A nanobody against a pilus assembly protein, mutation by mutation

Our target is a protein from Rhodobacterales that contains a pilus assembly protein N-terminal domain. The sequence we use may be just one domain of it: MRYIAHIGLSLCLSLPVGADQVQDNLMIPIIESEGSLVQLEHAASTVFVADPNIASLQVVSNKTVFVLAHMVGKTTLYALDENDDIILQKEIVVHKSLQHLQQQLREQSGS

The site combines a patch of largely hydrophobic side chains on strands with a neighbouring loop that carries two aspartates. We approach it with this starting nanobody: DVQLQASGGGSVQAGGSLRLSCVASQNIVDKYAMGWYRQVPGSQRERVALIFATYIAYAGSVEGRFTISRDNAKNSIYLQMNNLKPEDSAVYYCRASLNRAYWGQGTQVTVSS

Here is the predicted structure of the unmutated complex.
């Protein structure tokens, strides 16, 4: 039913291995008006963002949350398991898209 | 290690109020998932209230009657218990959790008819 999953996310170039590394990072950087998938090591029963004006969530599964950035700023993503134990606490940092230009310049000069 | 000291229990008639306090040995109440749990003999401990960052949750049986709060300067959480009922009688425990759970010693609440 879903070849889209293969194409849309499979740019498998994005690296599934990186999901575990995301759990170890202190922050999740997202460009304004973009989103990021966040993988959890354990199933969550409660997930929320401290300031919903900065970022919002869509729960994809009990181990996957899509974070949509709305406004430049910083907030925090929290997840609790069924025992009310904290299983994720990461800062979300939303930036302006000027970094797209910086990335293009870096790619052109890096060669 | 985190040490938690709960206090404020006692005996009260139905309809009365009590305020429980829990003081942590470290400055943790704004960083840990903090909560109140209660247990009657022969039963499992049940969550009464949870506070973590901006998130607050209550057991359905106490919602509207109990209020959890946090004072970061005093490194404490509180449970204001109003309109107490005999079924609220239990030993109340405070809990702090980040990557593992720490429990306080219980404080007895007894509500008589």
């Amino acid at each position: 039913m879903r070849y889209i999953a293969h194409i849309g996310l499979s740019l498998c170039l994005s690296l599934p291995v990186g999901a575990d590394q995301v759990q170890d990072n202190l922050m999740i950087p997202i460009i304004e008006s973009e989103g990021s998938l966040v993988q959890l090591e354990h199933a969550a029963s409660t997930v929320f963002v401290a300031d919903p004006n900065i970022a919002s969530l869509q729960v994809v599964s009990n181990k996957t949350v899509f974070v949509l950035a709305h406004m430049v700023g910083k907030t925090t993503l929290y997840a609790l398991d069924e025992n009310d134990d904290i299983i994720l606490q990461k800062e979300i940092v939303v930036h302006k898209s000027l970094q797209h230009l910086q990335q293009q310049l870096r790619e052109q000069s890096g060669s | 290690d985190v040490q938690l000291q709960a206090s404020g229990g006692g005996s009260v008639q139905a309809g009365g109020s009590l305020r429980l306090s829990c003081v942590a040995s470290q400055n943790i109440v704004d960083k840990y998932a903090m909560g109140w749990y209660r247990q009657v003999p022969g039963s499992q401990r049940e969550r009464v209230a949870l506070i973590f960052a901006t998130y607050i949750a209550y057991a359905g049986s106490v919602e509207g009657r109990f209020t959890i709060s946090r004072d970061n300067a005093k490194n404490s959480i509180y449970l204001q218990m109003n309109n107490l009922k005999p079924e609220d009688s239990a030993v109340y425990y405070c809990r702090a959790s980040l990557n593992r759970a720490y429990w306080g010693q219980g404080t007895q609440v007894t509500v008589s008819s």

Every structure and binding effect here is a prediction, and none of these nanobodies has been made or tested. Residues are numbered sequentially along each chain, with no antibody scheme.

At the start, the nanobody's CDR2 covers the strands. Its F52 lies against target F48, Y78, L80 and I86, its A53 against Y78, and its Y55 against T46 and F48. At the target loop, D84 receives a salt bridge from binder R47, a hydrogen bond from Y37 and packing from L50, while A33 in CDR1 rests on target I86. From CDR3, R95 hydrogen-bonds to the backbone of target N83 and forms a salt bridge with D85, to which binder S97 also hydrogen-bonds. We compare each candidate with the best design so far, which we call the parent.

We begin with T54S in CDR2, which is predicted to be tolerated, ranking about level with the parent. The threonine only grazes target F48 and A50, and serine grazes those two and V49. The methyl group we remove seems to contribute little here. The parent stays as it is.

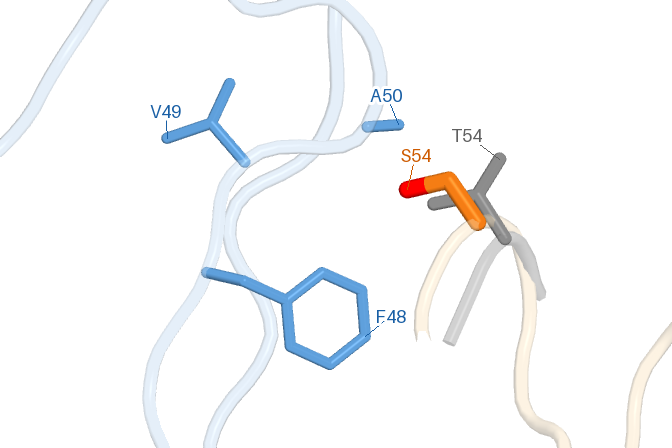
T54S beside target F48, V49 and A50, with the old side chain in gray, the new one in orange and target residues in blue. In every panel, a dashed line is a polar contact in that particular model; a bond that most other predictions lack is treated as absent in the text.

Next comes F52L, also in CDR2, and it ranks better. Leucine meets the same target residues as phenylalanine: F48, Y78, L80 and I86. The list of partners therefore does not explain the gain, though a smaller, more flexible hydrophobic side chain may settle among them more easily. We carry L52 forward.

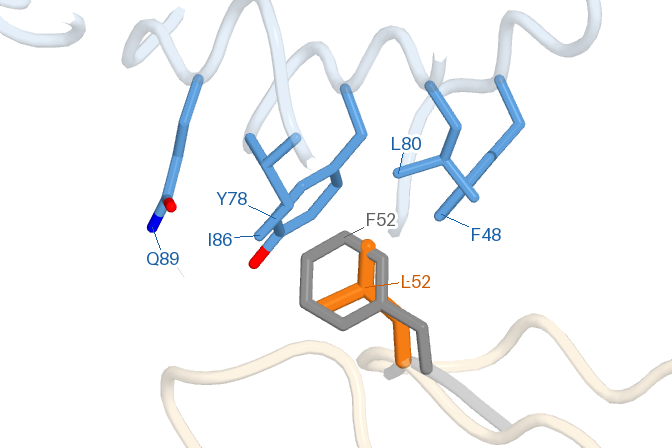
F52L among target F48, Y78, L80 and I86.

Now we combine L52I and T54I in CDR2 with L98Y in CDR3. This candidate is inferior by the score, and it cannot be placed reliably on the target. In the parent, L52 sits in the hydrophobic patch, T54 now hydrogen-bonds to the backbone of target A50, and L98 both leans on target I86 and pairs with it backbone to backbone. Isoleucine at 54 has no hydroxyl to offer, and the other two mutations alter shape and bulk, but we cannot tell which matters most.

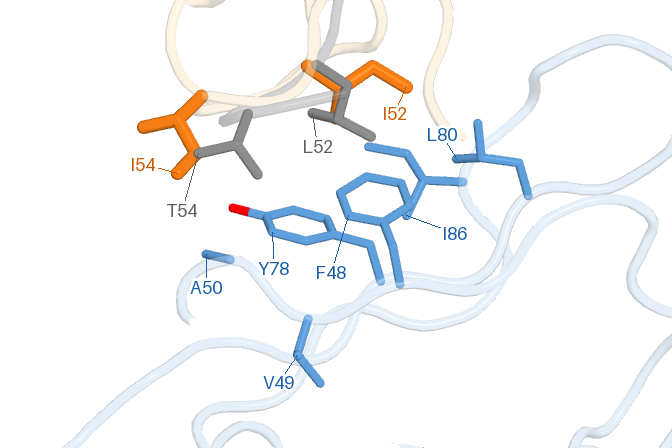
L52I and T54I near target F48, A50, Y78, L80 and I86.

With S97L in CDR3, the design ranks far worse and has no dependable binding pose. The parent's serine hydrogen-bonds to target D85. Leucine cannot make that bond and needs more room, which these surroundings may not provide. We keep the serine.

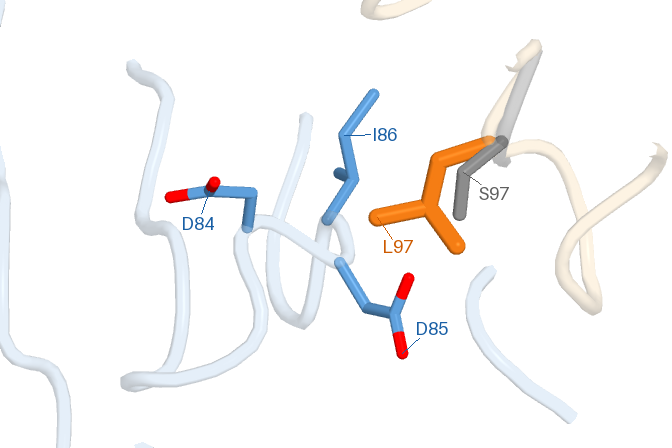
S97L laid onto the parent's pose, beside target D84, D85 and I86.

The next candidate carries A33Y, Y55M and R95N, one in each CDR, and is predicted to be severely damaging. Its position on the target is uncertain, so we reason from the parent. A large ring replaces the alanine against target I86, a flexible chain replaces the ring on T46 and F48, and the charge that pairs with D85 disappears. Any of these could contribute.

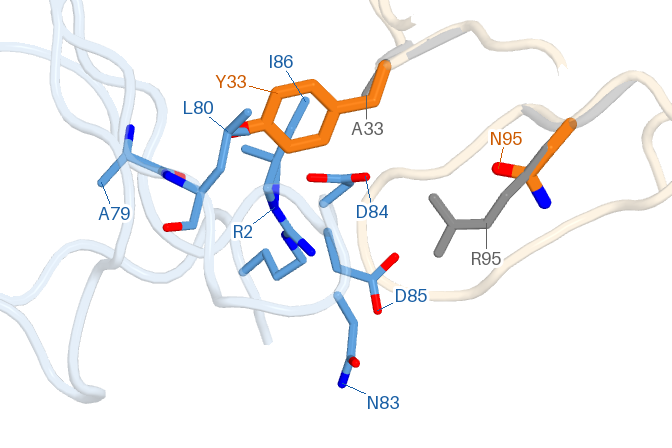
A33Y and R95N laid onto the parent's pose, near target L80, N83, D84, D85 and I86.

Y32H, in CDR1, ranks worse than the parent. Tyrosine only brushes target I86, and histidine makes no lasting contact. Elsewhere, however, the backbone hydrogen bond between binder L98 and target I86 is lost. That suggests Y32 helps hold CDR3 in place: a residue can support an interface while hardly touching the target itself.

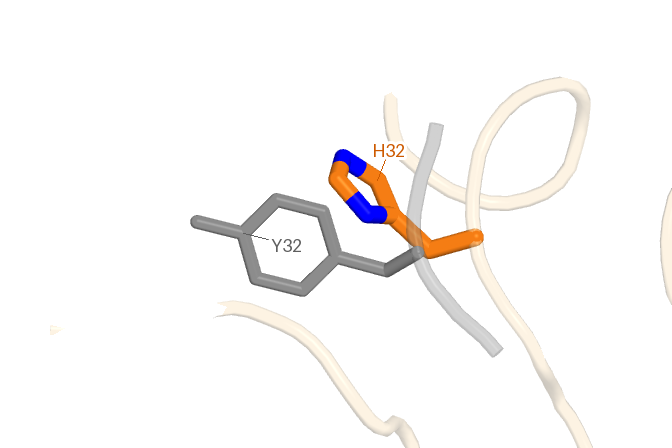
Y32H, with no target residue close enough to be drawn.

When A53F and Y55G in CDR2 come with R95K in CDR3, the result is far inferior by the score, and its pose is in doubt. Phenylalanine adds bulk where alanine meets target Y78, and glycine removes the ring that covers T46 and F48. Lysine keeps the positive charge but may not reach both target N83 and D85 as arginine does. We cannot separate these effects.

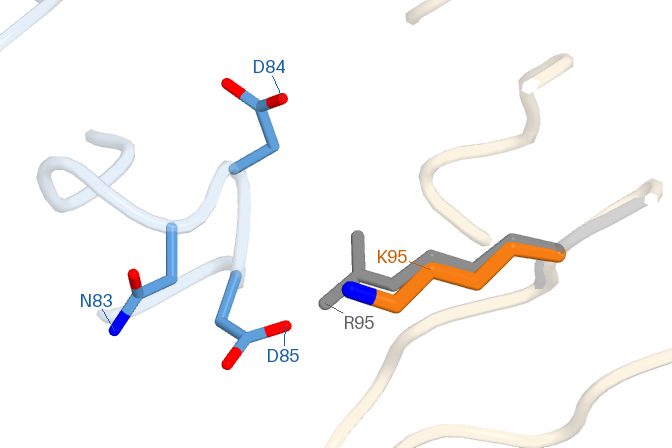
R95K laid onto the parent's pose, beside target N83, D84 and D85.

In CDR3 we next try L98V, which is inferior by the score. Leucine's packing and backbone bond with target I86 both go, and valine finds no steady partner. Binder R95 gains a hydrogen bond to the backbone of target D84, apparently too little to compensate. Valine is shorter and branches close to the main chain, which may shift this stretch of CDR3.

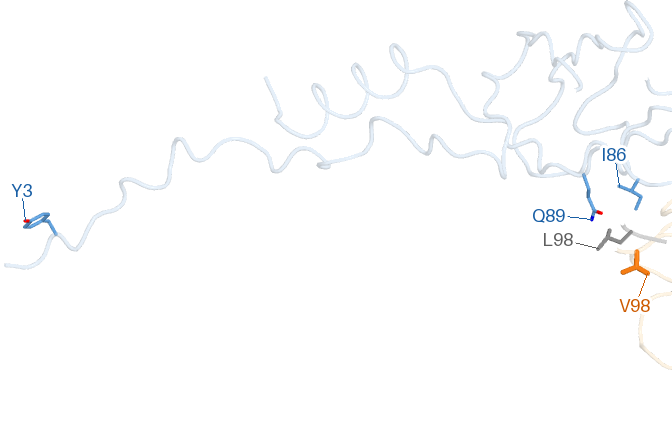
L98V with target Y3, I86 and Q89.

Taken together, K31F in CDR1, A53L in CDR2 and N99Y in CDR3 rank far worse, and no trustworthy complex emerges. In the parent, K31 skims target I86 and Q89, A53 rests on target Y78, and N99 has no consistent contact. All three replacements add hydrophobic bulk. Crowding is a plausible cause, but we cannot assign it to one position.

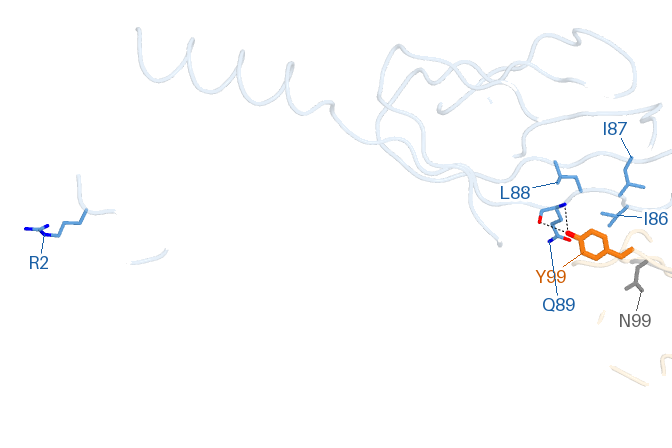
N99Y near target R2, I86, I87, L88 and Q89.

The single CDR1 mutation A33D is predicted to be strongly damaging, again without a reliable pose. Alanine lies against target I86, just along the loop from D84 and D85. An aspartate would bring another negative charge toward that acidic pair, so repulsion and the cost of burying a charge are likely explanations. The parent remains the F52L design.

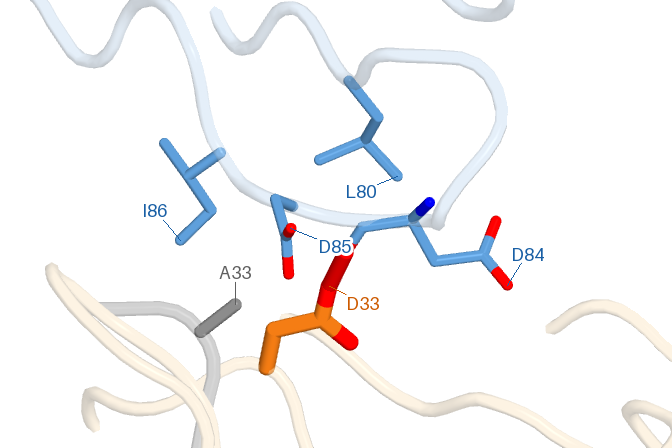
A33D beside target L80, D84, D85 and I86.

Back in CDR3, L98R is superior by the score. Arginine gives up leucine's packing on target I86 but keeps the backbone hydrogen bond to it. Recall that valine loses both, so in this parent the backbone pairing may matter more than the hydrophobic contact. A long, positively charged side chain may also suit the edge of an acidic site, although no salt bridge appears. R98 joins L52 in the parent.

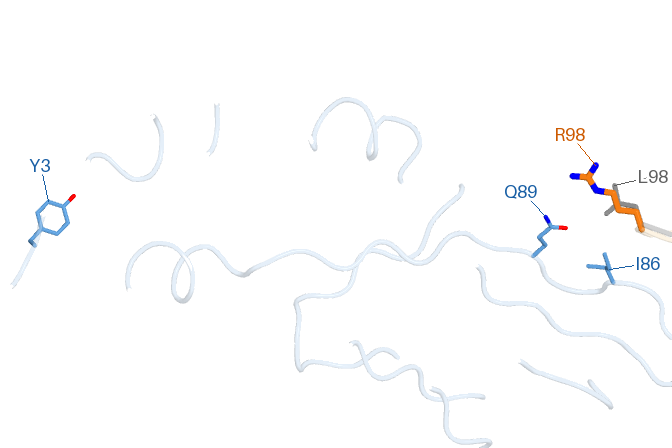
L98R with target Y3, I86 and Q89.

Turning to CDR2, we find A53V predicted to be tolerated, with about the same rank. Valine rests on target Y78 just as alanine does. There seems to be room for two more methyl groups, but they find no new partner, and the parent keeps its alanine.

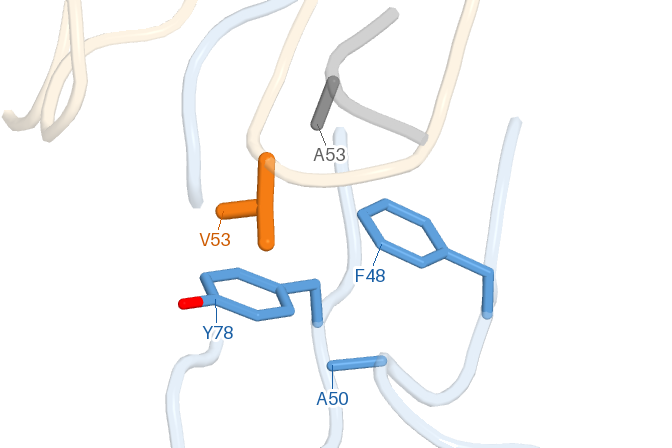
A53V near target F48, A50 and Y78.

At the same position, A53S ranks better. Serine also lies against target Y78, and no new hydrogen bond to the target appears, so the contacts leave the gain unexplained. Perhaps a small polar group suits a partly exposed spot. We add S53 to L52 and R98.

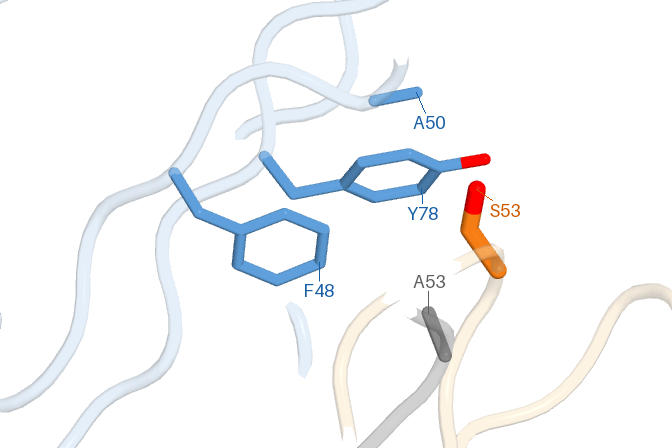
A53S near target F48, A50 and Y78.

On this updated parent we try S97L again, and it is far inferior by the score, with no settled pose. As before, it removes the hydroxyl that bonds to target D85. The changes at binder positions 53 and 98 evidently do not make up for it.

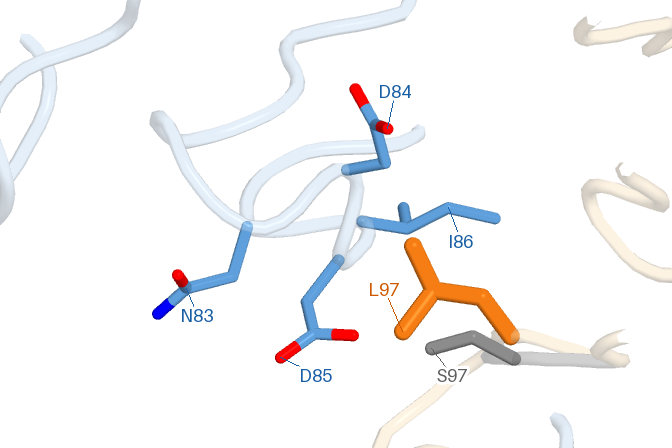
S97L laid onto the parent's pose, beside target N83, D84, D85 and I86.

A33P in CDR1, with S53G and T54S in CDR2, ranks far worse and cannot be positioned with confidence. In the parent, A33 lightly touches target D84 and I86, S53 meets target Y78, and T54 bonds to the backbone of target A50. Proline restricts a backbone while glycine loosens it, so either could reshape its loop. T54S alone is tolerated in the starting design, which makes it a less likely cause without clearing it here.

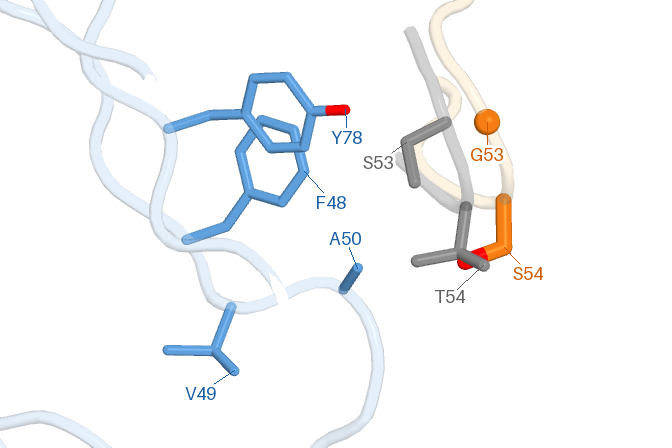
T54S and S53G laid onto the parent's pose, near target F48, V49, A50 and Y78.

Now we combine A33T, L50V and S97L, one in each CDR, and this candidate is predicted to be advantageous. Where alanine only grazes the target loop, threonine presses against D84 and hydrogen-bonds to its backbone. Valine at 50 keeps the contact with target D84, and leucine at 97 trades the hydrogen bond to D85 for packing on both aspartates. Elsewhere, binder Y55 reaches target L80, and binder N99 bonds through its backbone to target D85. Three interactions go: the Y37 hydrogen bond to target D84, the R95 salt bridge with target D85, and the R98 backbone pairing with target I86.

Notice that S97L alone ranks far worse in two parents, including this one. One or both of its companions apparently let the interface rearrange around the leucine, perhaps through the room valine frees or the anchor threonine adds. We cannot say which, and all three are carried forward.

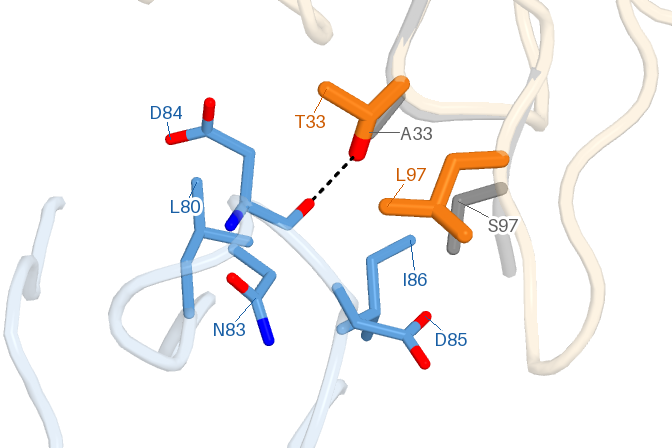
S97L and A33T beside target L80, N83, D84, D85 and I86.

That candidate is our best overall. With A33T, L50V, F52L, A53S, S97L and L98R, it ranks far better than the start and has a confidently predicted interface. Here is its sequence: DVQLQASGGGSVQAGGSLRLSCVASQNIVDKYTMGWYRQVPGSQRERVAVILSTYIAYAGSVEGRFTISRDNAKNSIYLQMNNLKPEDSAVYYCRALRNRAYWGQGTQVTVSS

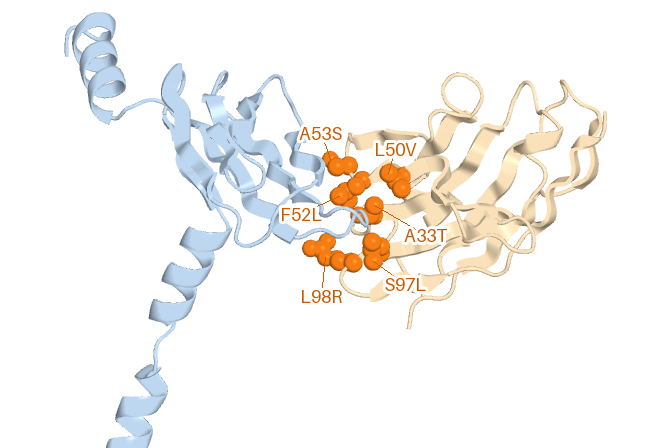
The whole final complex, with the target in pale blue, the binder in pale orange and the side chains that differ from the start as orange spheres.

So what does this target want from a binder? Over the strands, the predictions favor a leucine at binder position 52, set among target F48, Y78, L80 and I86. Beside it they favor a small serine at 53, against target F48 and Y78, with valine merely matching alanine. The best design also keeps T54, bonded to the backbone of target A50, and the ring of Y55 across target T46, F48 and L80.

At the acidic loop, the favored design mixes polar anchors with close packing. Binder R47 makes a salt bridge with target D84, while T33 and R95 bond to the loop's backbone and the backbone of N99 bonds to target D85. Position 97 suits a hydrogen-bonding serine, or a leucine when T33 and V50 accompany it. At 98 the predictions prefer arginine, which ends up hydrogen-bonded to target Q89.

On the binder, they argue against aspartate at 33, histidine at 32, valine at 98 and leucine at 97 on its own. They also disfavor the combinations that bring in new aromatic rings, proline or glycine, though we cannot blame any one mutation within them.